Student: A phenylalanine sits on a helix of our target, the PH domain of mouse RalGPS2, facing an antibody Fv.

Target: AVTIQGVLRRKTLLKEGKKPTVASWTKYWAALCGTQLFYYAAKSLKATERKHFKSTSNKNVSVVGWMVMMADDPEHPDLFLLTDSEKGNSYKFQAGSRMNAMLWFKHLSAACQ

Starting Fv: VH: QVQLQESGPGLVKPSETLSLTCTVSGFTDDDQIWHWVRQAPGKGLEWLGVIINDVYTKYNTPFTSRLTISVDTSKNQFSLKLSSVTAADTAVYYCARLSQFTLDHWGQGTLVTVSS VL: EIVLTQSPDFQSVTPKEKVTITCRASQSVFNLLHWYQQKPDQSPKLLIKHASTLESGIPSRFSGSGSGTDFTLTINSLEAEDAATYYCQQGMKTRGTFGQGTKLEIK

A model of the two together, with the target as the first chain:
């Protein structure tokens, strides 16, 4: 069952231990199911495809053992950080509002534990 | 298994730069989330800043103009530089690792005295 | 910014007594409130993580409770070695935040 889903913007800070040459914000429709985080490119989804997101997701990852932290940035109250240290990946996320970010943080912090 | 050890000069003159290194040892190929915390004599713990996987830093607001935290992954070290020090910067300085939402490993601390 | 306020600042206690220390957060930190013990001339040591989970190796006389904004550290049947300063700390934001500390002394 889906715990939380919605639009997230993501920026990659570190991928497999290396800083990316281009770091830009990418918009996704994201869904958290148990400990699995699913991504869809938001512009590529039709309504029918969203009903079957598990079978059509662009990518999915387990977040077990990851670390999530609310960024302390007053100019961007919807910003949180998500880090997978085992593979050396780190991401910034924007949830669109502080309330959405707190909801994502609540569910992600539980799923990471 | 993870061990942290602070090193650097114990005495720094006013207006100069305080420079410390934290050396990390023990088995780890995981989280690279490192904090600096200090404690003036007889006072509480004061958070200074964090560096996350050498790609994100955040400094406590009073220190943003004077503080730099950096990582040397080839030496398993991270460092703190605090410029323009005064007697108010006299403290024990700790490095610490954040893992599973907690500061679960701390260095032994190193006293830095700012005096002429 | 999250402010953590501890109570009391200082307490003189007798061995075998029950001691309660509180920490109040200015906004919800969910269960991401942690307790540290610092003995004189030592670095802080993690006692309790996620509000109520004892860290490995910590005696069972220590316990924690609470969620959201109100948290409690309890020492059931205080021992002399428990004389120390205790700090709460939130693990939600990248900016670390510690309470001001609670010093326990033995009478």
């Amino acid at each position: 069952a889906v715990t939380i889903q919605g639009v997230l913007r993501r920026k990659t800070l570190l991928k497999e231990g290396k800083k990316p040459t281009v770091a830009s914000w990418t918009k996704y429709w994201a869904a958290l199911c148990g400990t699995q985080l699913f991504y869809y490119a938001a512009k590529s989804l039709k309504a029918t495809e969203r009903k079957h997101f598990k079978s059509t997701s662009n990518k999915n990852v387990s977040v077990v053992g990851w670390m999530v932290m609310m960024a302390d940035d007053p100019e961007h109250p919807d910003l949180f950080l998500l880090t997978d240290s085992e593979k050396g990946n780190s991401y910034k996320f924007q949830a669109g509002s502080r309330m959405n970010a707190m909801l994502w943080f609540k569910h992600l912090s539980a799923a990471c534990q | 298994q993870v061990q942290l050890q602070e090193s650097g000069p114990g005495l720094v003159k006013p207006s100069e730069t305080l420079s410390l290194t934290c050396t990390v040892s023990g088995f780890t190929d995981d989280d690279q989330i490192w904090h600096w915390v200090r404690q003036a004599p007889g006072k509480g713990l004061e958070w200074l800043g964090v560096i996350i996987n050498d790609v994100y830093t955040k400094y406590n607001t009073p220190f943003t103009s004077r503080l730099t935290i950096s990582v040397d992954t080839s030496k398993n070290q991270f460092s703190l530089k605090l410029s323009s020090v005064t007697a108010a910067d006299t403290a024990v300085y700790y490095c610490a690792r954040l893992s599973q939402f907690t500061l679960d490993h701390w260095g032994q601390g190193t006293l830095v005295t700012v005096s002429s | 910014e999250i402010v953590l306020t501890q109570s009391p600042d200082f307490q003189s206690v007798t061995p075998k007594e029950k001691v309660t220390i509180t920490c109040r957060a200015s906004q919800s930190v969910f269960n991401l409130l942690h307790w540290y013990q610092q003995k004189p001339d030592q670095s802080p040591k993690l006692l309790i993580k996620h509000a109520s989970t004892l860290e490995s190796g910590i005696p069972s006389r220590f316990s924690g409770s609470g969620s959201g904004t109100d948290f409690t550290l309890t020492i059931n049947s205080l021992e002399a070695e428990d004389a120390a300063t205790y700090y709460c700390q939130q693990g939600m934001k990248t900016r670390g935040t510690f309470g001001q500390g609670t010093k326990l002394e033995i009478k």

What surrounds that residue?

Tutor: Target Phe105 shares its helix with Met102, and the site extends over a strand carrying Met67 to Met70 and into nearby loops. Numbering is sequential along each chain, including the antibody's VH and VL. All structures and effects on binding here are computed, not measured.

Student: What does F101L, in the third VH binding loop, do?

Tutor: It is predicted to weaken binding greatly. VH Phe101 rests against target Met67, Val68, Ser109 and Gln113. With leucine no reliable complex emerges, so the cause is uncertain. The start remains the running best.

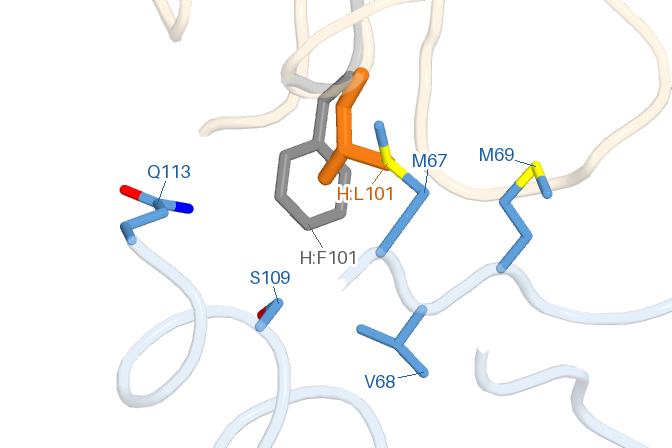
VH F101L is overlaid on the earlier pose, with the old side chain gray, the new one orange and target Met67, Val68 and Ser109 blue. Only one of the repeated predictions is pictured each time, with dashes for its possible hydrogen bonds; the text counts only contacts that most of the models share.

Student: And T94R, in the third VL loop?

Tutor: Predicted binding weakens sharply. VL Thr94 touches target Met69 and forms a main-chain hydrogen bond with Met70. The variant cannot be placed confidently; perhaps a long, charged side chain does not fit where the backbones meet.

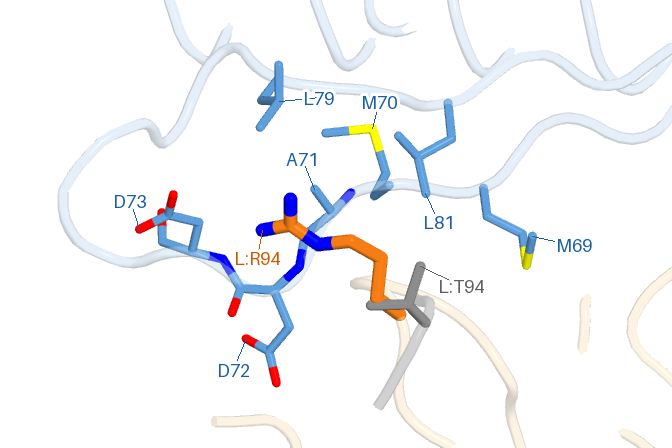
VL T94R is overlaid on the earlier pose beside target Met69, Met70 and Ala71.

Student: What about D30L, in the first VH loop?

Tutor: This replacement is predicted to strengthen binding greatly and enters the running best. VH Asp30 only grazes target Ser85, and leucine finds no lasting partner, so local contacts do not explain it. Shedding a negative charge may help. Elsewhere, VL Asn31 gains a hydrogen bond to target Gln113, while VH Ile52, Asn53 and Tyr56 lose contacts with target Met69, Ser90 and Lys92, respectively.

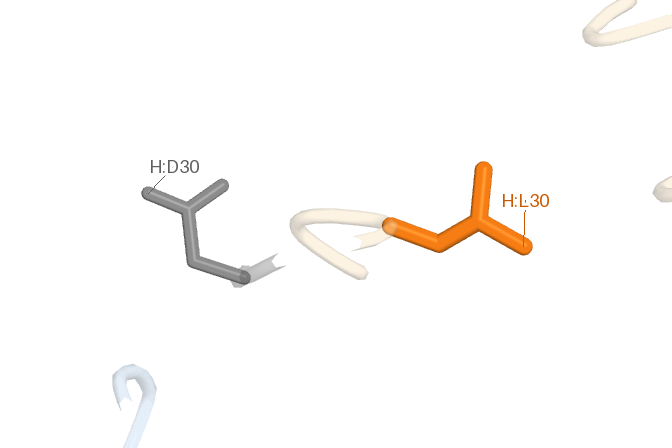
VH D30L is shown with the old binder overlaid on the new pose and no target residue near enough to draw.

Student: How does F30R fare, in the first VL loop?

Tutor: Much weaker binding is predicted. VL Phe30 lies against Met102, Phe105 and Lys106 of the target helix, and arginine yields no dependable pose. A positive charge probably suits neither that greasy surface nor the lysine.

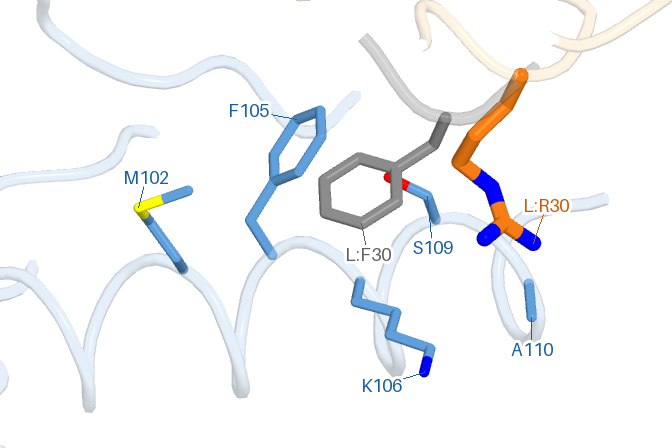
VL F30R appears with target Met102, Phe105 and Lys106.

Student: Suppose the step is VH F101Y?

Tutor: That is predicted to weaken binding. Tyrosine keeps the phenylalanine's contacts with target Met67 and Val68 and adds a hydrogen bond to the Val68 backbone, but loses those with Ser109 and Cys112. Accommodating the hydroxyl may displace the ring.

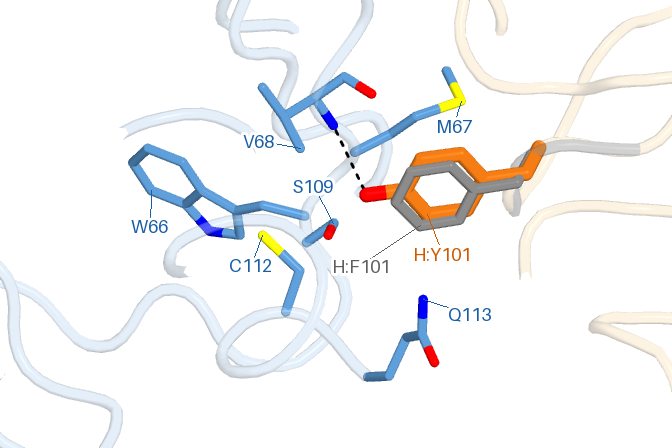
VH F101Y is drawn with target Met67, Val68, Ser109 and Cys112.

Student: What happens with V55L, in the second VH loop?

Tutor: Binding is expected to weaken markedly. VH Val55 nestles against target Leu14 and Lys19; leucine keeps both and also reaches Leu13. The contacts do not explain the loss, though valine's compact shape may fit better.

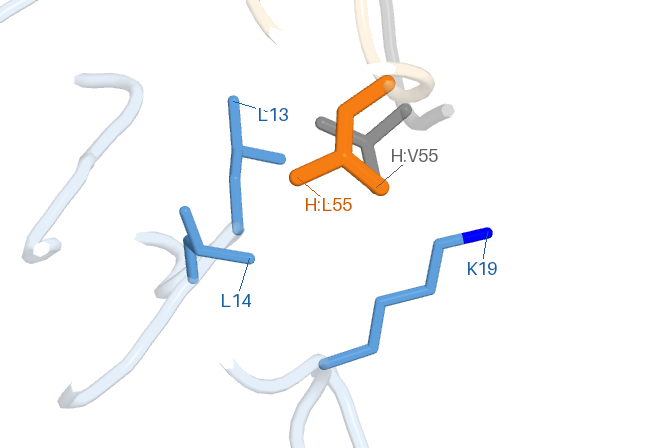
VH V55L sits beside target Leu13, Leu14 and Lys19.

Student: And next door, VH Y56V?

Tutor: The prediction is a large weakening of binding. VH Tyr56 leans on target Leu81 and hydrogen-bonds to the Ala71 backbone. Valine merely brushes target Leu13 and seems too short to span the gap.

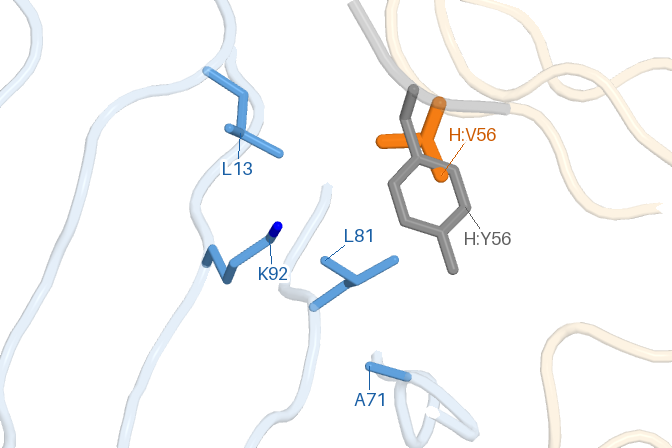
VH Y56V is shown with target Leu13, Ala71 and Leu81.

Student: What does M92V do in the third VL loop?

Tutor: It weakens predicted binding. Like VL Met92, valine bonds backbone to backbone with target Met70 and touches Phe105, but it trades packing against Met102 for packing against Met70. Methionine's reach toward the helix may matter.

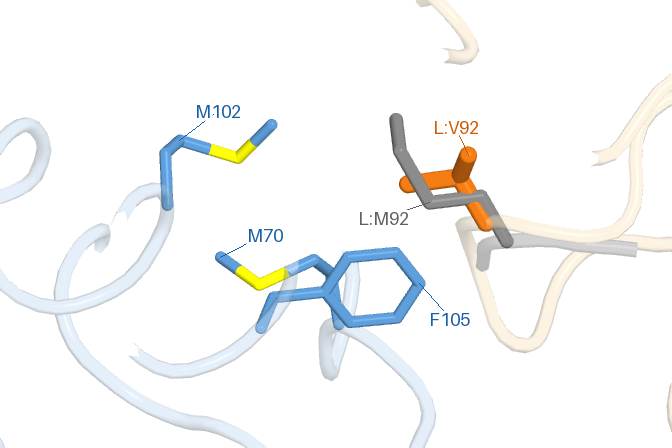
VL M92V appears beside target Met70, Met102 and Phe105.

Student: And a ring there, VL M92Y?

Tutor: This is predicted to weaken binding greatly. Tyrosine makes the same trade, losing target Met102, even as VL Lys93 gains contact with target Met70. A flexible, unbranched chain plausibly fits where a rigid ring cannot.

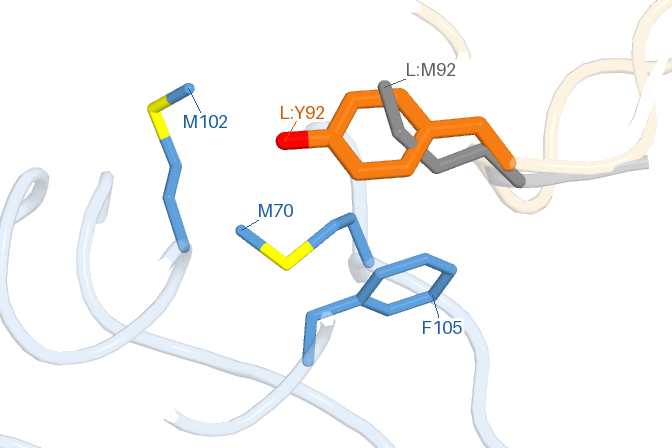
VL M92Y is drawn against target Met70, Met102 and Phe105.

Student: How about VL T94W?

Tutor: Modelled binding weakens severely. In the running best, VL Thr94 hydrogen-bonds to the backbone of target Ala71 besides holding Met69 and Met70. Tryptophan, like arginine, gives no trustworthy pose, suggesting there is little room here.

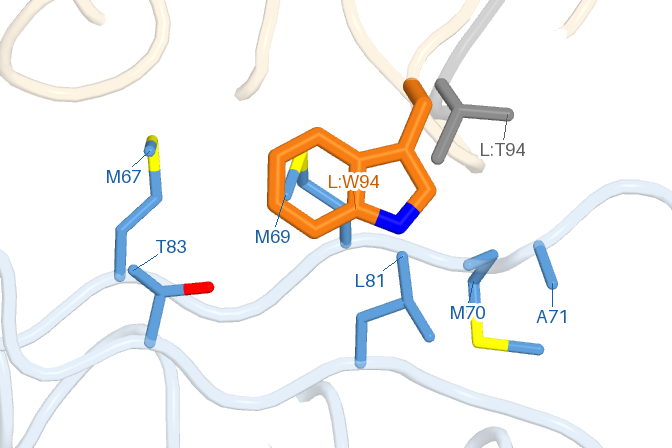
VL T94W is overlaid on the earlier pose near target Met69, Met70 and Ala71.

Student: What follows from K58I, in the second VH loop?

Tutor: Far weaker binding is expected. VH Lys58 donates a hydrogen bond to the backbone of target Asp72, which isoleucine's side chain cannot do; it just skims Ala71. VH Val55 also loses target Leu14. The position seems to need length and a polar tip.

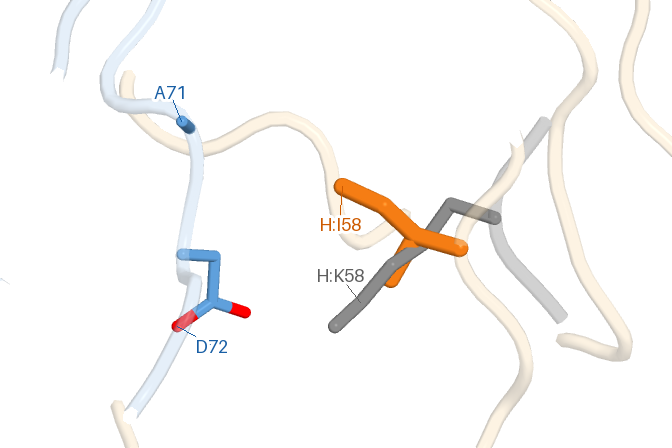
VH K58I is shown with target Ala71 and Asp72.

Student: And VH F101N?

Tutor: It is predicted to strengthen binding, and joins VH D30L in the running best. Asparagine keeps target Met67 and hydrogen-bonds to the Val68 backbone, giving up the ring's packing against Val68, Ser109 and Cys112. VL Thr94 also loses its bond to target Ala71. Tyrosine reaches the same backbone and leucine has no donor, so the advantage may be a hydrogen bond made without bulk.

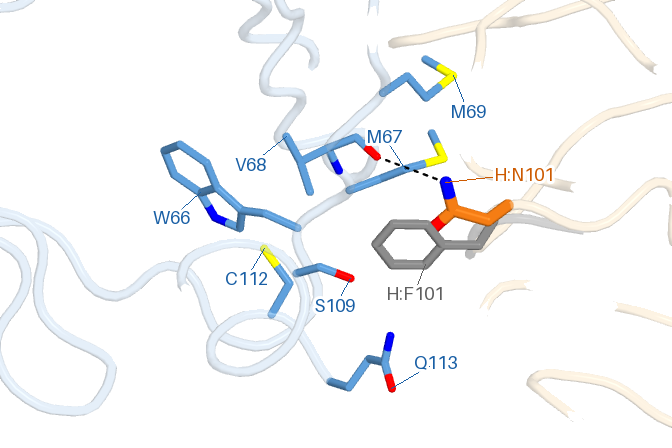
VH F101N appears with target Met67, Val68, Ser109 and Cys112.

Student: What does VH Y56W change?

Tutor: Predicted binding stays about level, so tyrosine remains. Tryptophan preserves the contact with target Leu81 and adds Leu13, while VL Thr94 regains its bond to target Ala71. Either ring apparently supplies the reach valine lacks.

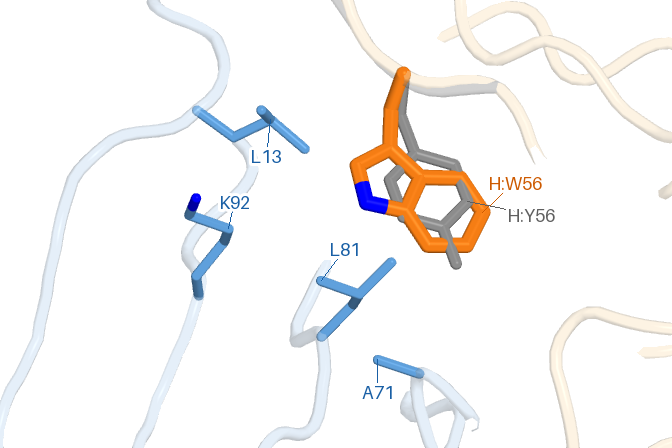
VH Y56W is drawn with target Leu13, Ala71 and Leu81.

Student: What about VH L30K?

Tutor: Little change in binding is predicted, and leucine stays. In the current running best, VH Leu30 touches target Glu16 and Lys87 and shares a main-chain hydrogen bond with Ser85. Lysine keeps all but Glu16. That such different side chains score alike suggests the earlier gain comes from removing aspartate near target Glu16 and Glu86.

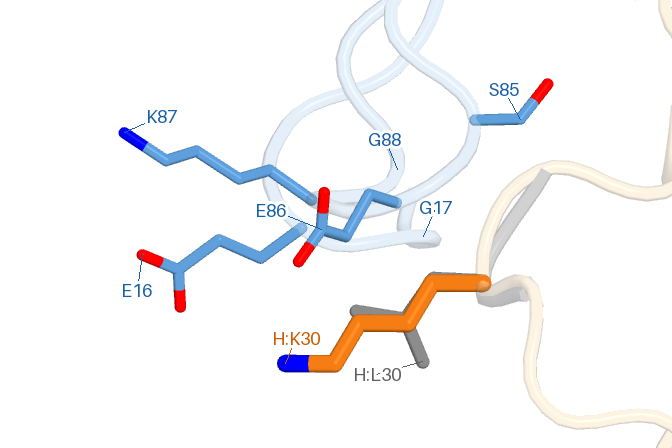
VH L30K sits among target Glu16, Ser85, Glu86 and Lys87.

Student: And its neighbor, VH D31T?

Tutor: This step is predicted to strengthen binding and is carried forward. Threonine retains aspartate's packing against target Thr83 and Ser85, the main-chain bond with Ser85 and the hydrogen bond to Ser90. It drops Gly88 and the other bond to Ser85, but reaches Leu14. VH Asp29 and Leu30 also engage target Glu86. A neutral hydroxyl with a methyl group probably suits this partly greasy spot.

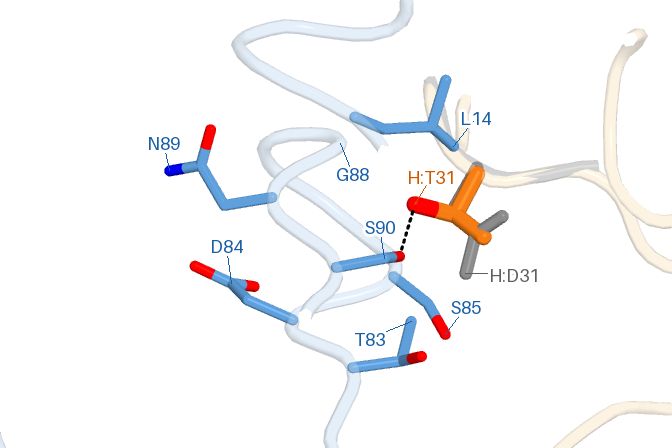
VH D31T is shown with target Leu14, Thr83, Ser85 and Ser90.

Student: How does VH V55W fare?

Tutor: Binding is predicted to weaken. VH Val55 now touches target Leu13, Leu14 and Lys19. Tryptophan loses Lys19, and VH Thr31 loses its hydrogen bond to target Ser90, perhaps because the bulk shifts the neighboring loop.

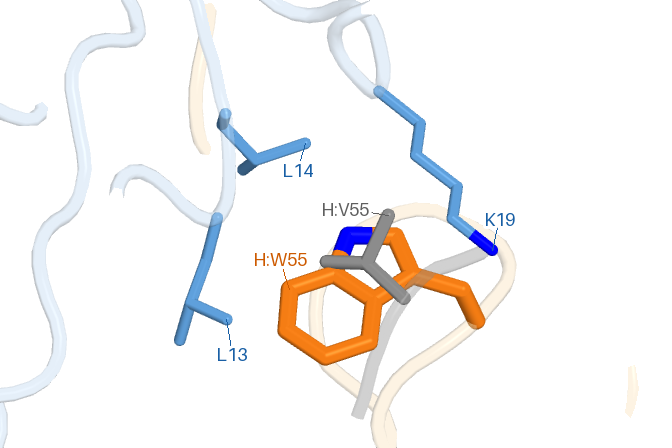
VH V55W appears beside target Leu13, Leu14 and Lys19.

Student: Which design ranks highest overall?

Tutor: The one carrying VH D30L/D31T/F101N, with VL unchanged, is predicted to bind far more strongly than the start, and its interface is modelled with confidence.

Its sequence: VH: QVQLQESGPGLVKPSETLSLTCTVSGFTDLTQIWHWVRQAPGKGLEWLGVIINDVYTKYNTPFTSRLTISVDTSKNQFSLKLSSVTAADTAVYYCARLSQNTLDHWGQGTLVTVSS VL: EIVLTQSPDFQSVTPKEKVTITCRASQSVFNLLHWYQQKPDQSPKLLIKHASTLESGIPSRFSGSGSGTDFTLTINSLEAEDAATYYCQQGMKTRGTFGQGTKLEIK

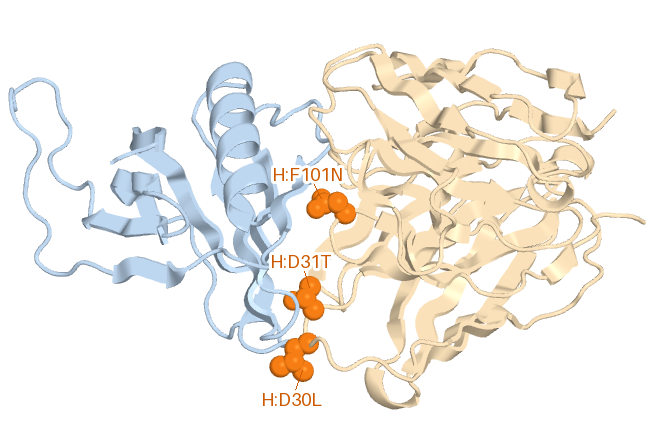
The whole final complex shows the target in pale blue, the binder in pale orange and the VH D30L/D31T/F101N side chains as orange spheres.

Student: So what does this target want from a binder?

Tutor: The predictions favor hydrophobic cover for target Met102 and Phe105, from aromatic VL Phe30 and flexible VL Met92. Along the target strand they favor backbone hydrogen bonds: to Met70 from VL Met92 and small VL Thr94, and to Val68 from compact, polar VH Asn101.

Elsewhere in VH, they prefer valine at 55 against target Leu13 and Leu14, an aromatic ring at 56 against target Leu81, and lysine at 58 reaching target Asp72. Beside the target's Ser85 loop, they favor leucine or lysine at VH 30 and threonine at VH 31.

They argue against aspartate at those two positions, bulk at VL 94 or VH 55, arginine at VL 30, and shortening VH 56 or 58 to a branched hydrophobic residue.